# Substitutions in a nanobody against a lactoylglutathione lyase-like lyase

The target was a bacterial lactoylglutathione lyase-like lyase.

Target sequence: MENPSTLLVVHNLIVSRYFYVDILGLNIVEEHEDSLKLKSGSHNVFMFQGTMEATNYEHGYNSNSSLVLTVSNLDEKINELKSKGVVFVHKSPNENRWGRYAAFKDPSGIVNELMEFSPNK

Starting nanobody, numbered sequentially along the chain: QVQLQESGGGLVQAGGSLRLSCAASGNEDAFAVMGWYRQAPGKEREFVAAIRKDGNTLYADSVKGRFTISRDNAKNTVYLQMNSLKPEDTAVYYCASRFGSYWGQGTQVTVSS

The predicted pose of the binder on its target:
């Protein structure tokens, strides 16, 4: 098993494309009538449109995995994305043994994360 | 704390035009992205158009070339100019902030054939 990818089932491909490409800066690799393939660095993100029922996401209840997007300066990226309308889940960043992170909601209610990794010396 | 109030809905014949307005008040961050969604009877709410504070716009394919979204940042007001209306445009139109984090109460648009 090699090279994991992420698959997101979203409410609307047009809105999610705008969010992930225009706001978050991911790159389009393939665009089809019913699907989208994006890239974040070397990581592939696939998108398909689902029904509202199939895309009723609640963080910590319905799903226990998240897309983690690496950033070089978490505080600056949070401020930038807030100015572009991104909704963050908590008032301030959290921290774990690997670094600082902040959870945000996409237009489908999927909760993903920005993470600034701690330096490994 | 965020309030969104739609106006401008009504009855119009096919081929006609309407202009919707959405007056917004509250938190400044909530107005970074404003937009319109619509819901026809028996259907799921669907995206129509969105506009950022910098003027960048996005449209659903079904309305491209017929609808124009715009905003007046000084008035915190977003507009939807709807031209060449079709019966399938009949729906309740909702103003939305931050991709649907906040919704207005909706305004009915009915397009008769």

All structures and changes in binding were predicted computationally, and none was confirmed by measurement.

1. Our calculations indicated that R52L and L58M in CDR2, together with F99M in CDR3, disfavored complex formation. Neither this candidate nor the starting design could be placed reliably on the target, so contacts offered no explanation. The starting design remained the parent, the best design so far and the basis for further substitutions.

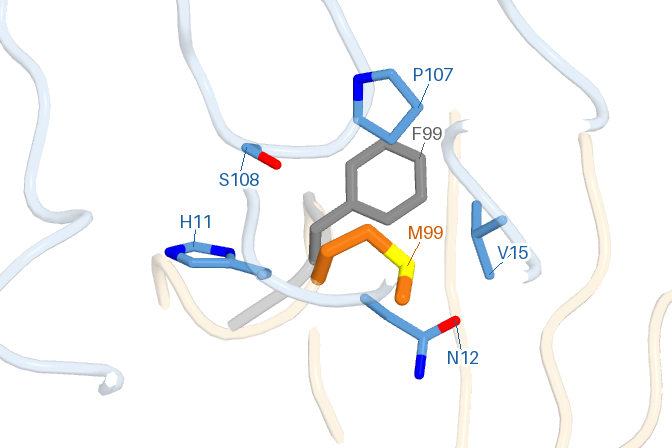
F99M near target H11, N12, V15, P107 and S108, with the old binder laid onto the new pose (old side chain gray, new orange, target residues blue). Throughout, dashed lines are the polar contacts of just the one model drawn; the text goes by what most predictions agree on, which may be fewer bonds.

2. The predicted effect of A32Y in CDR1 was weaker binding. The binding mode stayed uncertain, leaving the role of the larger aromatic side chain unresolved, and the parent was kept.

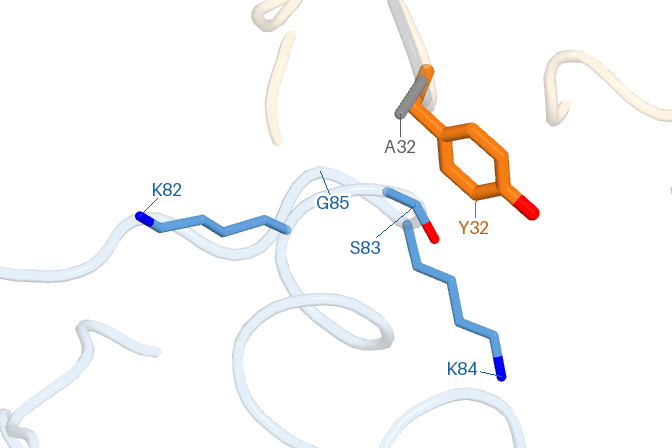
A32Y beside target K82, S83, K84 and G85.

3. Y59N in CDR2 gave what was expected to be a poorer binder than the parent. A small amide replaced an aromatic ring, but without a dependable complex the loss could not be traced to any contact. Y59 was retained.

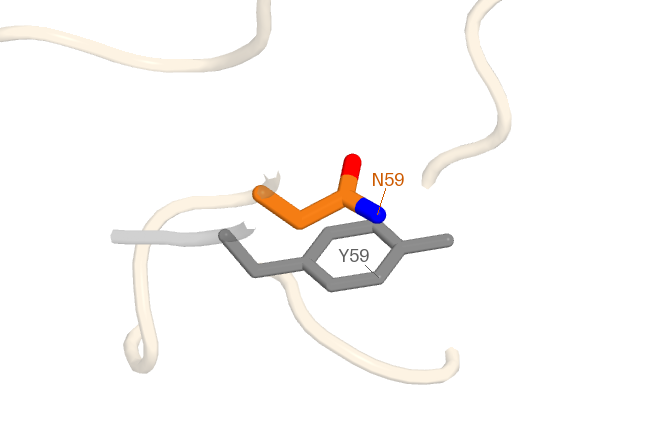
Y59N, with no target residue near enough to be drawn.

4. According to the model, V33L in CDR1 greatly enhanced binding, and this candidate became the parent. The nanobody now adopted a defined pose, in which L33 only grazed target Y18, I23, K84 and G85. Such light contact hardly explained the gain. Leucine, longer than valine and unbranched at the β-carbon, may have helped the surrounding loops settle against the target.

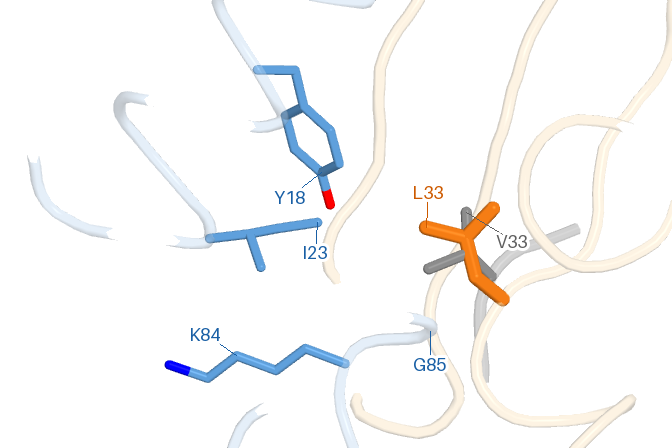
V33L among target Y18, I23, K84 and G85.

5. When R98N was introduced into the parent's CDR3, predicted binding held steady. Both side chains lay against target G85 and V87, and binder F99 gained contact with G85. Arginine's length and charge therefore seemed dispensable, but the parent was unchanged.

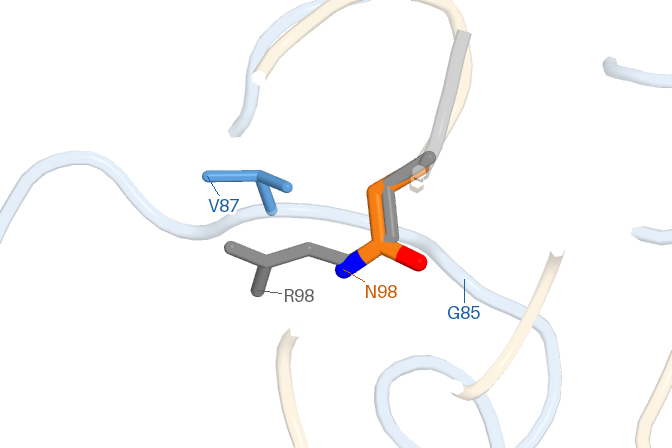
R98N next to target G85 and V87.

6. Our calculations indicated that R52S, L58R and F99W together strongly disfavored complex formation. In the parent, R52 hydrogen-bonded to target Y18, L58 rested on target I14 and Y18, and F99 nestled against target V15, Y18, F19, I23 and P107. The candidate had no reliable pose and was dropped. Removing the hydrogen bond, placing a charge on a nonpolar surface or enlarging the ring could each have contributed.

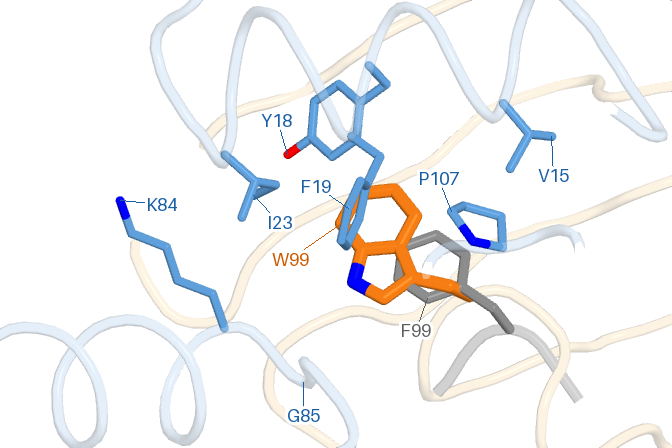
F99W with target V15, Y18, F19, I23, K84, G85 and P107.

7. For A32Q, R52T and R98Q combined, the predicted effect was much weaker binding, so the parent stood. Q32 kept alanine's contact with target S83 and added G85, while Q98 preserved the packing against target G85 and V87. T52, however, lost arginine's hydrogen bond to target Y18, and binder N56 lost both its hydrogen bond and its packing there. Disengagement from Y18 was a plausible cause, although no substitution was isolated.

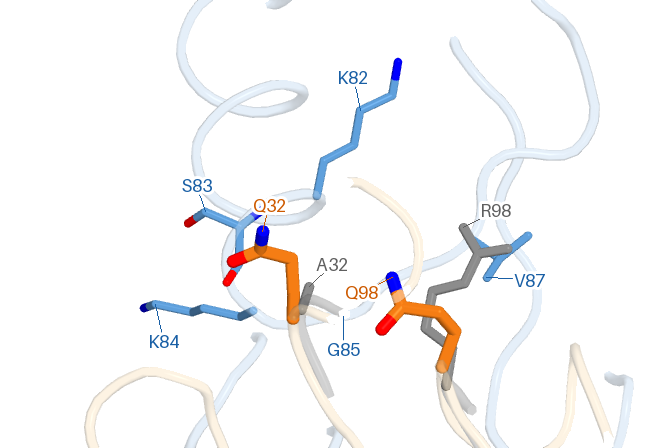
A32Q and R98Q near target K82, S83, K84, G85 and V87.

8. D29F in CDR1 yielded a binder predicted to be poorer than the parent and was not kept. Aspartate had only brushed target K82, whereas phenylalanine packed against K82 and S83. The added contact may not have repaid the loss of a negative charge near the lysine.

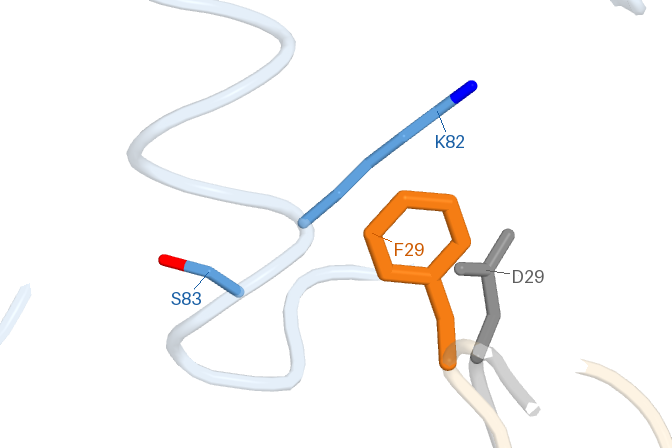
D29F beside target K82 and S83.

9. According to the model, S101N in CDR3 likely diminished binding. Asparagine made fuller contact with target V87 than serine had, but binder R52 lost its hydrogen bond to target Y18. That loss may have outweighed the local gain, and the parent was retained.

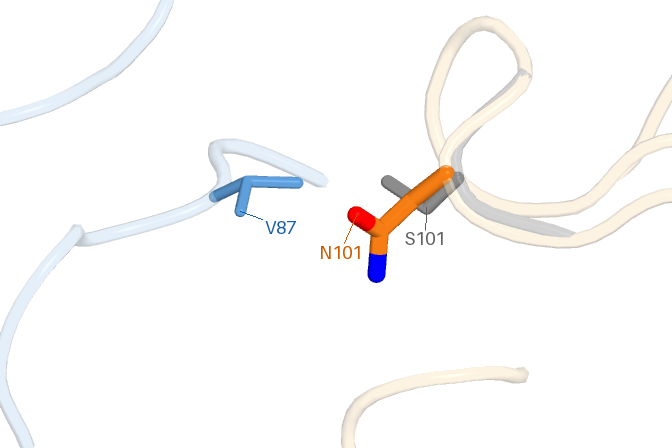
S101N next to target V87.

10. When A30D, R98N and S101N were introduced together, predicted binding improved, and this candidate became the parent. Position 30 in CDR1 made no lasting target contact before or after. N98 packed against target G85 but no longer V87, which N101 now engaged, and binder F99 gained contact with G85. Alone, R98N had been neutral and S101N unfavorable, and A30D was not tested separately. The gain could thus have reflected either cooperation among the substitutions or an indirect effect of D30.

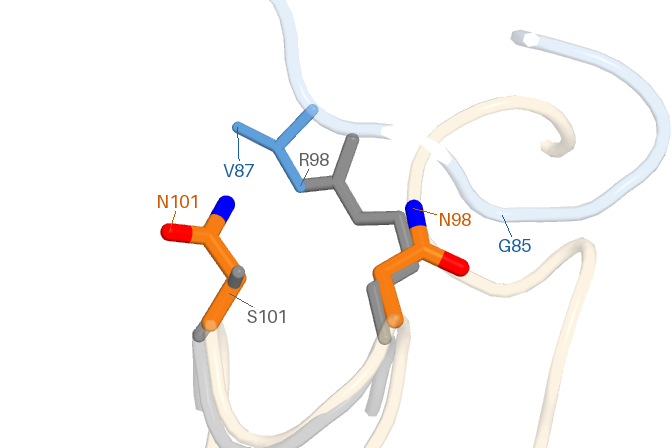
R98N and S101N beside target G85 and V87.

11. Our calculations indicated that R52L disfavored complex formation. Leucine kept the packing against target K84 and removed a positive charge close to that lysine, but could not hydrogen-bond to target Y18. Binder N56 also lost its hold on Y18. The bonds to this tyrosine apparently mattered more than charge relief or the new contacts of binder E44 with target T51 and M52, and R52 was retained.

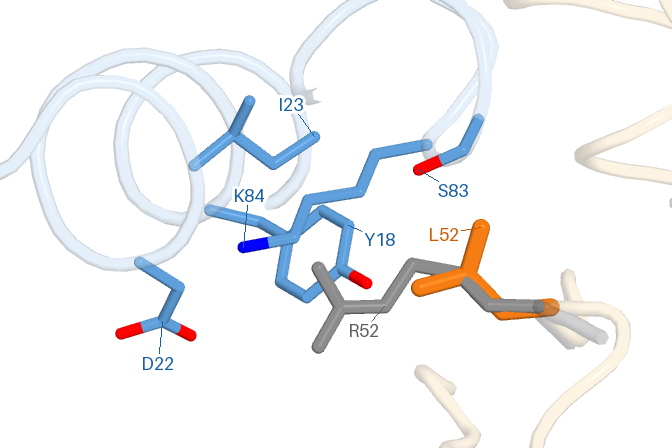
R52L among target Y18, D22, I23, S83 and K84.

12. With A32S, L33F and F99L together, the predicted effect was far weaker binding. In the parent, A32 lay against target S83, L33 lightly touched the site, and F99 covered the hydrophobic patch around target F19. The candidate could no longer be placed with confidence and was discarded. Loss of the ring at 99 or added bulk at 33 may have contributed, but the effects could not be separated.

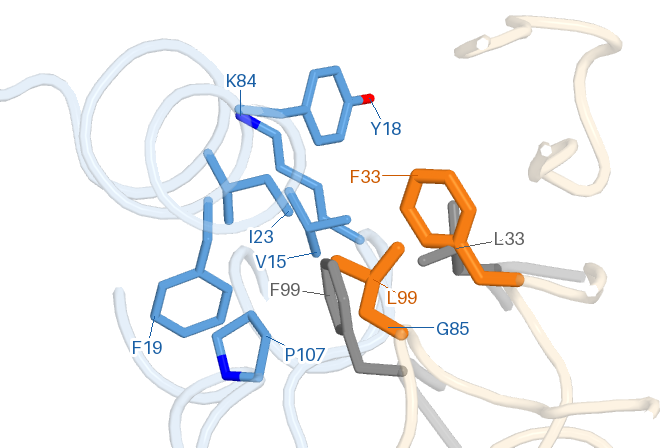
F99L and L33F with target V15, Y18, F19, I23, K84, G85 and P107.

13. N101A gave a binder that was expected to be on par with the parent. Packing against target V87 faded to a marginal touch, suggesting that this contact contributed little. The parent kept N101.

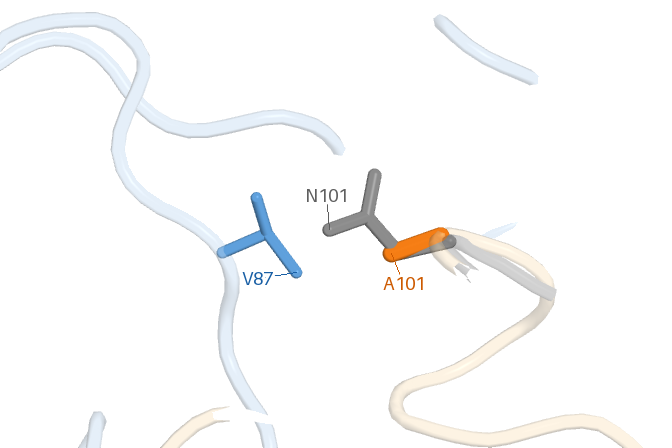
N101A next to target V87.

14. According to the model, D29F, F31L and K53R together had little effect on binding, and none was carried forward. F29 again packed against target K82 and S83, positions 31 and 53 remained without persistent target contacts, and binder D61 gained contact with target I14. D29F alone had been unfavorable in the earlier parent, so the accompanying substitutions or the changed background may have offset its cost.

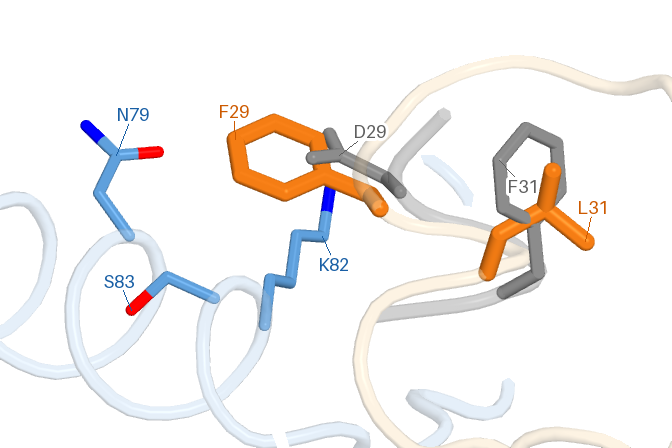
D29F and F31L with target N79, K82 and S83.

15. When N56T was introduced into CDR2, predicted binding declined. Asparagine had both packed against target Y18 and hydrogen-bonded to it, whereas threonine scarcely reached it. The shorter, branched side chain probably could not position its hydroxyl to replace the amide, and N56 was retained.

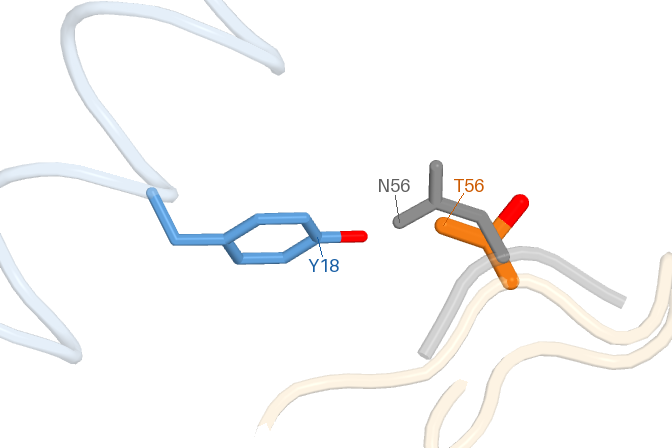
N56T beside target Y18.

16. Our calculations indicated that L33F disfavored complex formation, and the parent was kept. Leucine's light contacts with target Y18, K84 and G85 gave way to firmer packing against Y18, while binder E44 gained a hydrogen bond to the backbone of target M52. These contacts did not explain the decline, although the bulkier ring may have shifted the nanobody's seating.

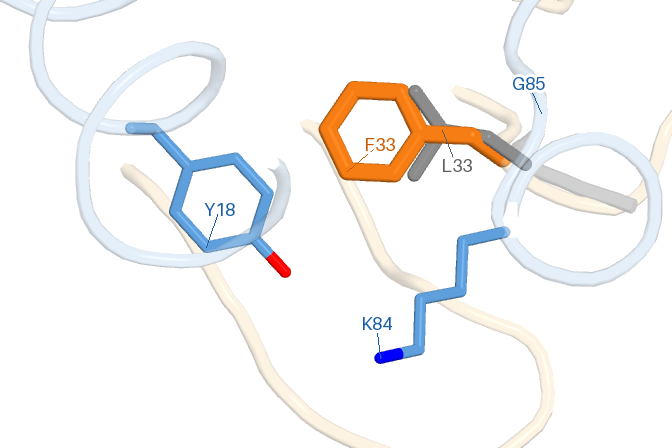
L33F among target Y18, K84 and G85.

Candidate 10, carrying A30D, V33L, R98N and S101N, was the best design overall. It was predicted to bind far better than the starting design, with moderate confidence in the modelled interface.

Final sequence: QVQLQESGGGLVQAGGSLRLSCAASGNEDDFALMGWYRQAPGKEREFVAAIRKDGNTLYADSVKGRFTISRDNAKNTVYLQMNSLKPEDTAVYYCASNFGNYWGQGTQVTVSS

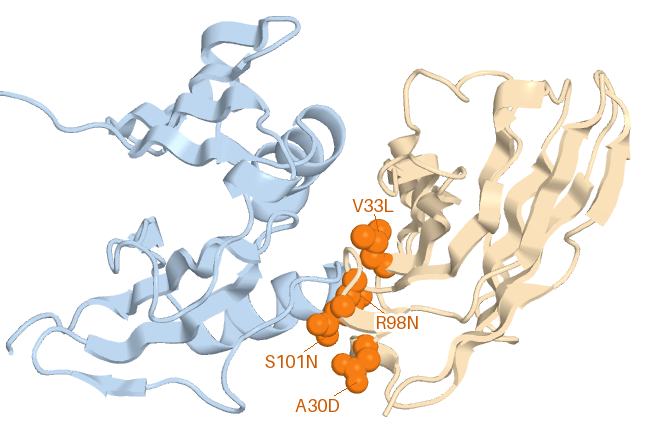
The whole final complex, with the target pale blue, the binder pale orange and the side chains that differ from the start as orange spheres.

Overall, the predictions favored a binder that engaged the target's helical surface around Y18 and the nearby stretch from S83 to V87. At binder position 33 they preferred leucine to both the smaller valine and the bulkier phenylalanine. Target Y18 was best served by hydrogen-bonding side chains of sufficient reach, binder R52 and N56, even though the arginine lay close to target K84. Hydrophobic binder residues covered the adjoining surface: F99 on the patch around target F19, L58 on I14 and Y18, and framework F47 on V15. Their individual importance was less certain, because F99 and L58 were changed only in combinations, all unfavorable, and F47 was never varied.

At the edge of the site, alanine was retained at binder position 32 against target S83, while position 98 accepted arginine or asparagine and, in the final background, position 101 accepted asparagine or alanine. The predictions argued against giving up hydrogen bonds to target Y18, and against adding aromatic bulk at binder positions 29, 32 or 33 merely to gain contact.